Minibinder designs against universal stress protein UspA from Xanthomonadaceae

Target sequence: MYRNILVATDGSELAARGVEHAATLAAGLGASLTIVTVSEPWNTALTDPSGLVGFDEFLKDYRAAAQTRADEVLAAARQAAARHGVDATTLFVAEQPPADAILETAAARGTDVVVMASHGRRGLGRLLLGSQTQAVVARSELPVLIVR

Starting binder, 74 residues: SKWDYKIDVEKNKKTGNLKIIIEGKDGKKVYMSDLEEAMDYVMEELDTADYIMVLPRKEPNRLRLYFYTKESLQ

Structure prediction before any mutation:
Amino acid sequence: MYRNILVATDGSELAARGVEHAATLAAGLGASLTIVTVSEPWNTALTDPSGLVGFDEFLKDYRAAAQTRADEVLAAARQAAARHGVDATTLFVAEQPPADAILETAAARGTDVVVMASHGRRGLGRLLLGSQTQAVVARSELPVLIVR
Amino acid sequence: SKWDYKIDVEKNKKTGNLKIIIEGKDGKKVYMSDLEEAMDYVMEELDTADYIMVLPRKEPNRLRLYFYTKESLQ
């Protein structure tokens, strides 16, 4: 029996299906629900130190924008959970690879099951998972429920 | 609660070759050696799965997947 559910979302409609399902499951089981969203790391592969005037201000704006988007994503997801009678915990993890953030959060919070949404592709009869879902599945020591 | 299909996967640690056993609700088993083919087989039989539960095994070279449809969970 699952008592502590974690669901990852990027705010997409696909991820919203995962949040809805995780909330339904949490409500039916009387389990706690954690909703996590992750921002991508700042990537500074382009290096021209003489051309970085205002770089500190750029980073401040980048991080503020990421925080604002995360707040919006998590507010919508929490509202979706509330429609199922679930008072979800929300968490923003900044600037990490999503699979790392998801698995580390799951471990830190005592998660029993990880819920993720992923597209299946039917071309050539193949099932294809998104790259982040594949990374979580390959590395998880917990059950992973994939919602399509 | 009950799965529509189960796939058990075992990877040979030396060769990397897979031994795959597919089982449906009727208990009949199908044997394959390619995971993509096994998943395609299950997806065609079910006309798509709505939920896939991936279970880690004690041995790192083993994996189990359960496939569910919305109908089977009603």

The site centres on the target's C-terminal strand, V144 to V147. In the starting design, binder strand 4 pairs with it through backbone hydrogen bonds from I52 to target I146 and from V54 to target V144. The preceding binder loop meets target R148, and binder helix 1 rests against target R126, L127 and R148. All structures and changes in binding described here are computed, not measured. Each design is compared with the baseline, the best design up to that point.

Design 1. The binder bearing P60->T is predicted to outperform the starting design by a wide margin. Neither residue at this binder loop position holds a steady target contact, and binder D40 loses its packing against target R126, so the contacts do not explain the gain. Removing proline's backbone constraint may let the loop settle differently. T60 joins the baseline.

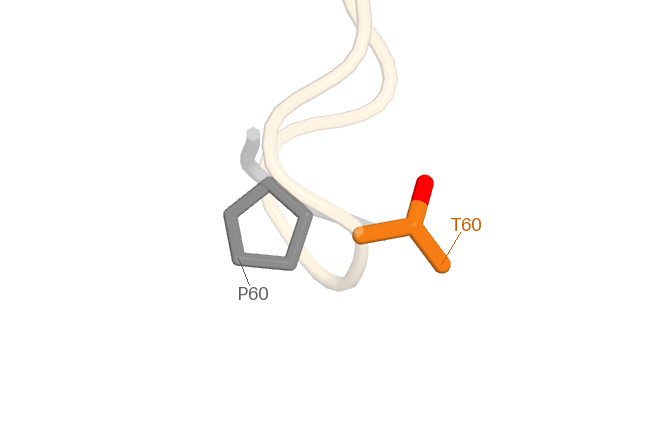
P60->T, with the old binder overlaid on the new pose and no target residue near enough to draw; in close-ups the old side chain is gray, the new one orange and the target blue. The close-ups each come from a single predicted structure, whose polar contacts are dashed; the text counts only contacts that most of the models share.

Design 2. When Y31->F/I52->V is applied, predicted binding weakens. Binder position 31, in strand 3, has no steady target contact with or without its hydroxyl. V52 is a carbon smaller than isoleucine but keeps both the backbone bond and the packing with target I146. The contacts offer no clear cause, and the baseline stays.

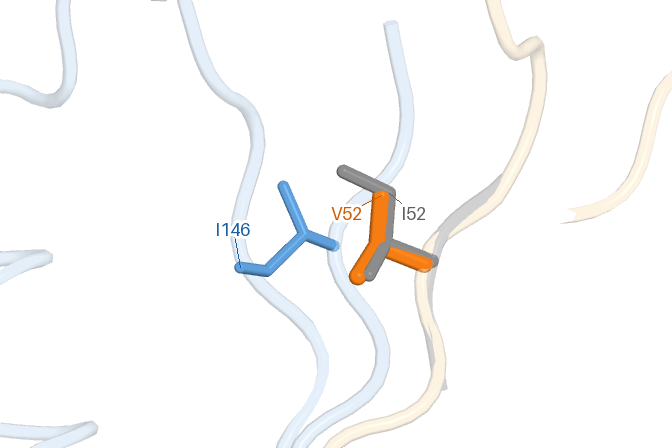
I52->V beside target I146.

Design 3. Should S33->T/I52->V be adopted, the target is expected to be held much more weakly. Binder loop position 33 makes no steady target contact either way. V52 keeps its backbone bond to target I146 but stops packing against it, while binder K58 gains a salt bridge to target E141. Lost packing may contribute, though neither replacement is isolated. Both are dropped.

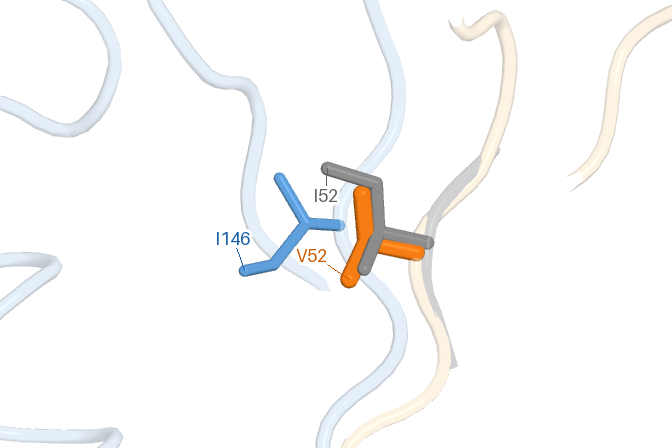
I52->V next to target I146.

Design 4. Relative to the baseline, M32->S/I52->V weakens the modelled association. Binder position 32 in strand 3 stays clear of steady target contact, and V52 retains the bond and packing with target I146. Trading methionine for a small polar residue could disturb the binder's own fold, but the valine may equally be responsible. Neither is kept.

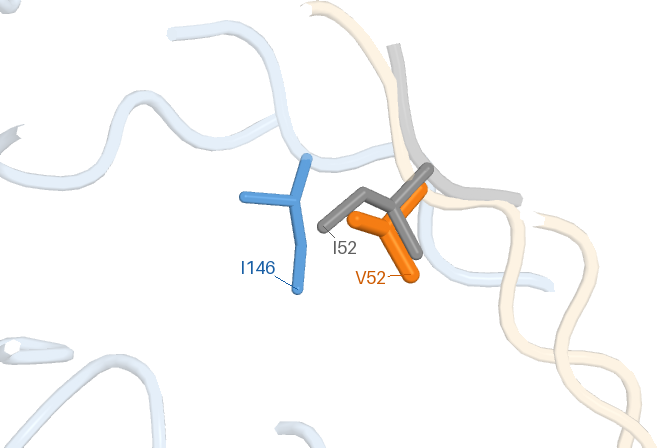
Binder I52->V with target I146.

Design 5. The binder bearing I52->V/L55->N is predicted to stick far worse than the baseline. No reliable pose emerges. In the baseline, binder I52 bonds to and packs against target I146, and L55 lies against target P143. Asparagine is a poor partner for a nonpolar proline ring, a plausible cause that this pair cannot establish. The baseline is unchanged.

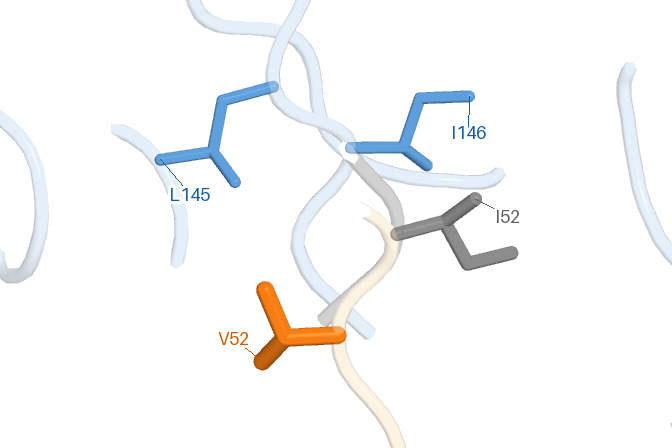
I52->V overlaid on the earlier pose, near target L145 and I146.

Design 6. For A49->G/V54->I, the prediction is greatly improved binding. Binder A49 made a backbone hydrogen bond to target R148, whereas G49 only grazes it. I54 preserves the backbone bond to target V144 and the packing on V137, and its longer side chain packs on I146 in place of V144. Binder I52 stops packing on I146, while E36 and M39 in helix 1 gain contact with target Q134. A more flexible loop and a fuller hydrophobic contact may together reseat the helix. Both replacements enter the baseline.

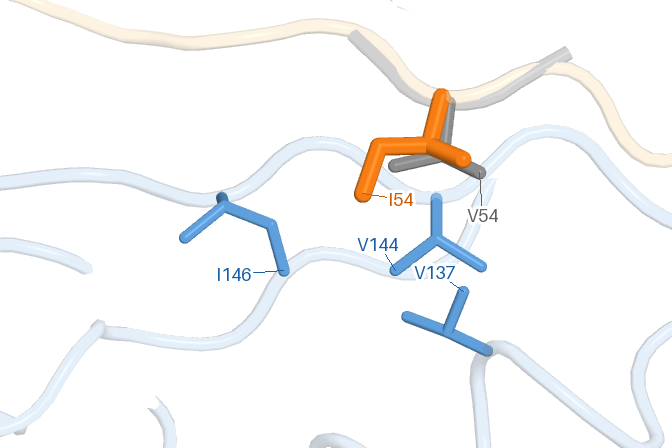
V54->I among target V137, V144 and I146.

Design 7. The binder bearing G49->S/I54->M is predicted to perform about like the baseline. S49, like glycine, only brushes target R148. M54 keeps the strand pairing and packs on target V137 and V144 instead of V137 and I146, suggesting room for another aliphatic side chain. Binder D47, P56 and K58 lose a salt bridge to target R148, packing on S140 and packing on R139, respectively, with no evident net cost. The baseline keeps G49 and I54.

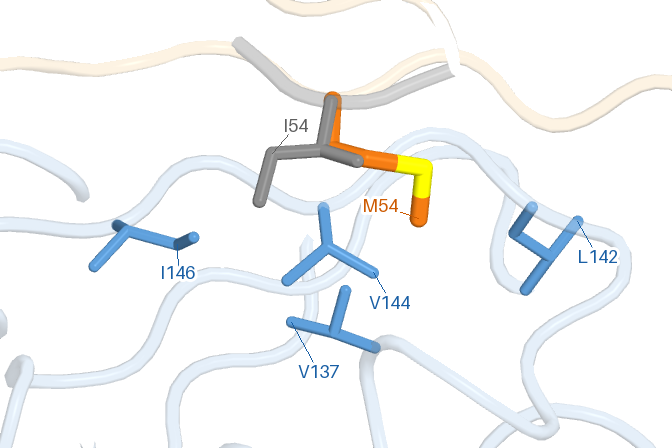
I54->M among target V137, L142, V144 and I146.

Design 8. When E44->I/P56->K is applied, binding is expected to weaken sharply, and the model finds no dependable pose. Binder E44 in helix 1 lies lightly against target G125, R126 and L127, while P56 fits against target S140, E141 and L142. Lysine replaces that compact ring with a long charged chain, and isoleucine removes an acid near an arginine. Either could matter, and neither is kept.

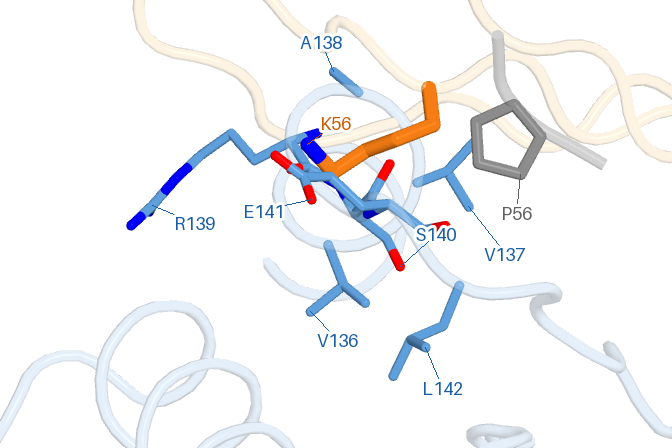
P56->K overlaid on the earlier pose, beside target V136 through L142.

Design 9. Should G49->A be adopted, the predicted hold on the target becomes much weaker. Alanine restores the backbone bond to target R148, binder I52 packs on target I146 again, and D40 gains packing and a salt bridge with target R126. However, binder E36 and M39 lose target Q134. This reversal shows that I54 alone does not deliver the gain of design 6. Alanine seems to favor a poorer seating of the helix, despite the added bonds. G49 stays.

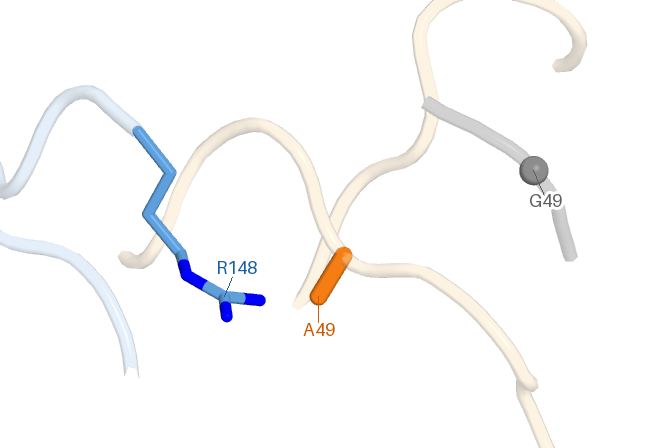
G49->A near target R148, with the old binder overlaid on the new pose.

Design 10. Relative to the baseline, I52->V leaves the computed association about the same. Both residues make the backbone bond to target I146, and neither packs against it, which may be why the extra carbon is dispensable. This does not clear valine in designs 2 to 5, whose baseline did have that packing. I52 is retained.

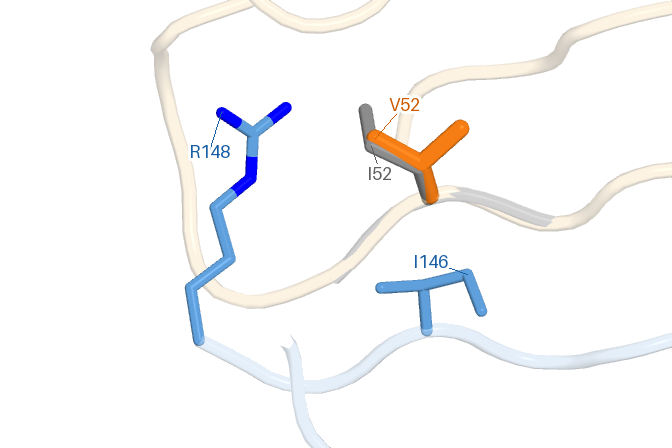
I52->V near target I146 and R148.

Design 11. The binder bearing E44->Q/I54->Y is expected to stick far worse than the baseline. Its pose changes, and Q44 has no steady target contact. Y54 packs on target P143 and L145, giving up isoleucine's packing on V137 and I146 and its backbone bond to V144. The aromatic ring may be too bulky for the original spot, although the loss of the acid may also count. Both are rejected.

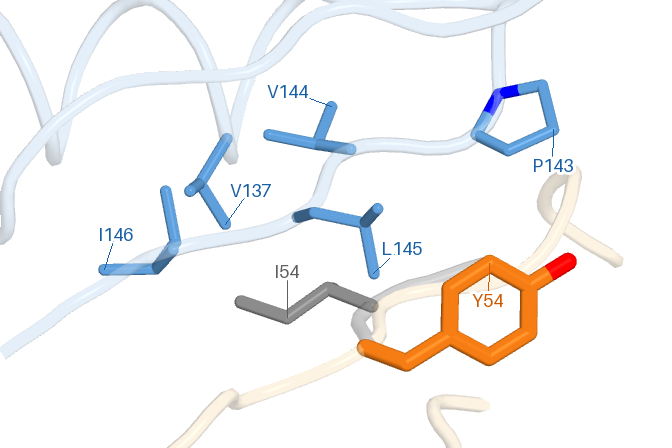
I54->Y with target V137 and P143 through I146.

Design 12. For E44->D/I54->Q, the model gives severely impaired binding and no trustworthy pose. Aspartate keeps the charge at binder position 44 but shortens its reach toward the target's G125 to L127 loop. Glutamine brings a polar amide to the hydrophobic spot between target V137 and I146, where it would probably lack hydrogen-bond partners. The two effects cannot be separated, and the baseline stands.

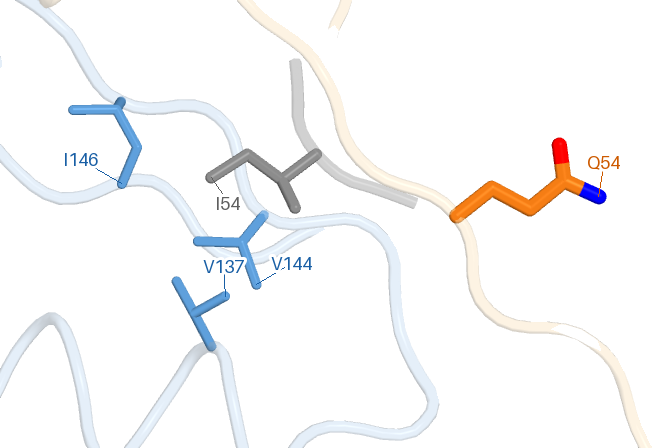
I54->Q overlaid on the earlier pose, among target V137, V144 and I146.

Design 13. The binder bearing L55->N is predicted to fall far short of the baseline, with no reliable pose. Binder leucine covers target P143, and asparagine, though similar in size, is polar and less suited to a strand. Either property could explain the loss, and this replacement may have been enough to undo design 5 as well. L55 stays.

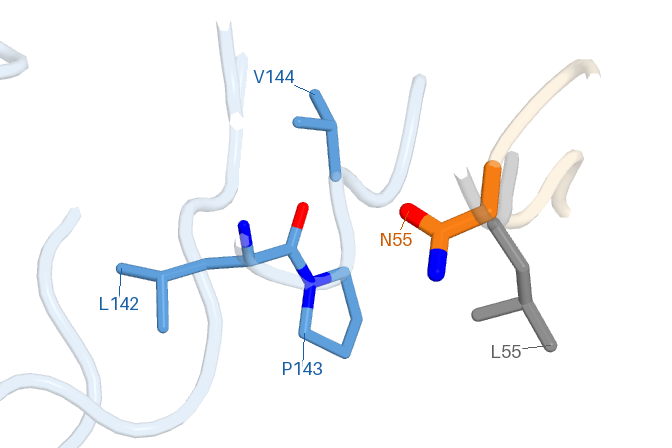
L55->N beside target L142, P143 and V144.

Design 14. When E44->Y is applied, predicted binding drops steeply and the pose becomes uncertain. The glancing contacts of binder E44 with target G125, R126 and L127 do not explain so large an effect. A bulky ring might crowd this loop, or the acid might help through longer-range attraction. E44 is retained.

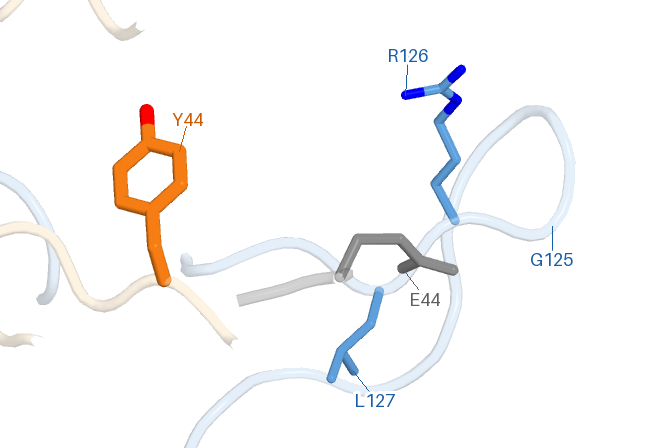
E44->Y overlaid on the earlier pose, near target G125, R126 and L127.

Design 15. Should Y51->R/K58->E be adopted, the target is predicted to be held far more weakly, with no settled pose. Binder Y51 covers target H21, L145 and V147, a largely nonpolar surface ill suited to arginine's charge. Binder K58 packs on target R139 and hydrogen-bonds to its backbone, a bond that glutamate's side chain cannot donate. Either loss may be responsible, and neither replacement is kept.

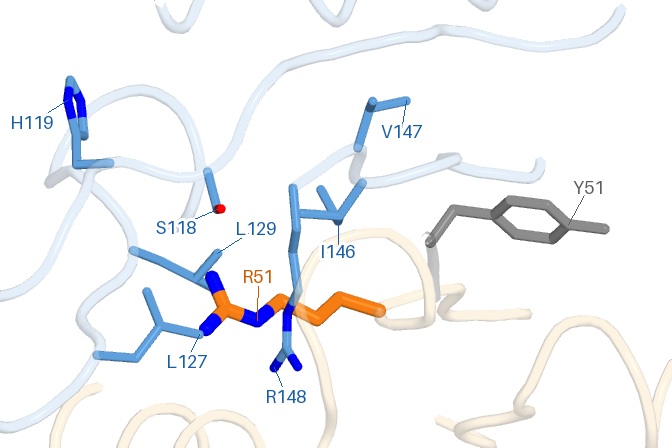
Y51->R overlaid on the earlier pose, with target S118, H119, L127, L129 and I146 through R148.

Design 16. Relative to the baseline, E44->F/D47->N greatly weakens the modelled association and yields no credible pose. Asparagine cannot make the salt bridge that binder D47 forms with target R148. Phenylalanine at 44, beside the target's G125 to L127 loop, resembles the tyrosine of design 14, so the lost bridge need not be the cause. The baseline holds.

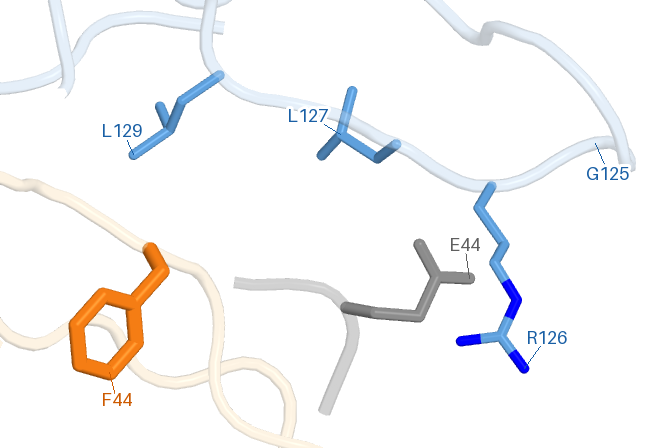
E44->F overlaid on the earlier pose, near target G125, R126, L127 and L129.

Design 17. The binder bearing L46->E/D47->Q is predicted to stick much less well than the baseline. Binder L46's backbone bond and D47's salt bridge to target R148 both disappear, so moving the acid by one position does not preserve the pairing. Binder M43 now packs on R148, G49 bonds to it, and I52 packs on target I146. As in design 9, binder E36 and M39 lose target Q134, suggesting a similar shift of the helix. Both are discarded.

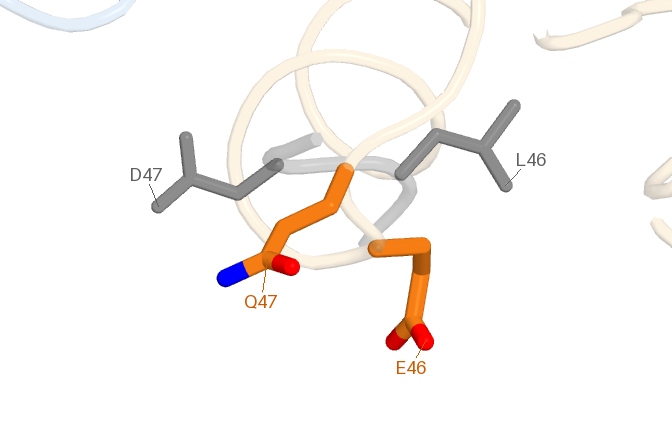
L46->E/D47->Q, with the old binder overlaid on the new pose and no target residue near enough to draw.

Design 18. For M43->K, the computed result is heavily impaired binding. Binder methionine packs on target L129 and I146 and makes a backbone bond to R148. With lysine the binder takes a different pose, in which K43 merely skims target M1 and Y2. Burying a charge against the original hydrophobic patch is probably too costly. M43 stays.

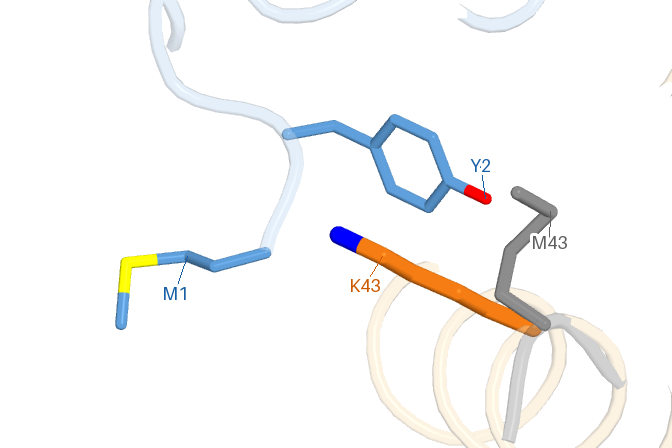
M43->K near target M1 and Y2, with the old binder overlaid on the new pose.

Design 19. The binder bearing M39->H/I52->L is predicted to underperform the baseline badly, and cannot be placed with confidence. Binder M39 packs on target Q134 and V137, where a rigid, polar histidine may fit poorly. Leucine could still make the backbone bond to target I146, but favors strands less than isoleucine or valine. Neither is tested alone, and neither is kept.

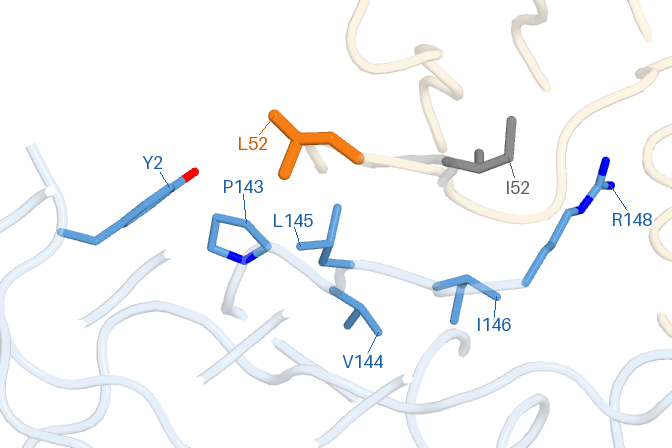
I52->L overlaid on the earlier pose, with target Y2, P143 through I146, and R148.

The best design overall is design 6, carrying A49->G/V54->I/P60->T. It is predicted to bind far better than the start, with a confidently modelled interface.

Final sequence: SKWDYKIDVEKNKKTGNLKIIIEGKDGKKVYMSDLEEAMDYVMEELDTGDYIMILPRKETNRLRLYFYTKESLQ

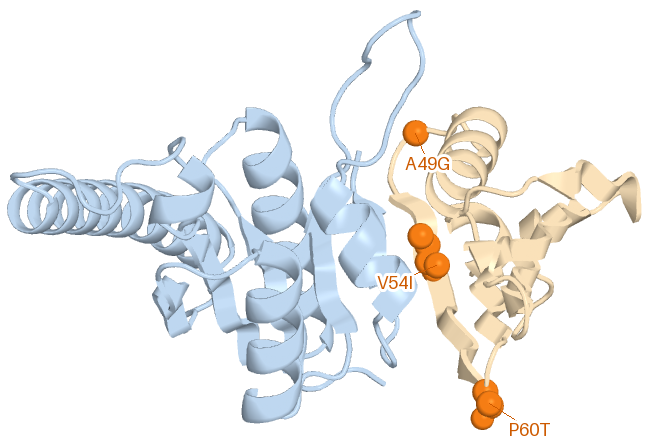
The final complex, with the target pale blue, the binder pale orange and side chains that differ from the start as orange spheres.

The predictions favor a binder that extends the target's sheet, with backbone bonds from binder positions 50, 52 and 54 to target R148, I146 and V144. Along that strand, they favor isoleucine or valine at 52, an aliphatic residue at 54 against target V137 (isoleucine, or methionine as tried with S49), and leucine at 55 over target P143. Binder Y51, M53 and P56 supply further packing, and K58 reaches target R139.

In binder helix 1, the favored arrangement puts hydrophobic M43 on target L129 and I146, with E36, M39 and D40 at target Q134. In the loops, it has D47 paired with target R148, glycine at 49 and threonine at 60. The changes to avoid on their own evidence are lysine at 43, tyrosine at 44, alanine at 49 and asparagine at 55. Paired replacements also caution against other changes to E44, removing the acid at 47, and polar or aromatic residues at 54. Extra bonds to target R126 or R148 do not appear to compensate when the helix loses target Q134.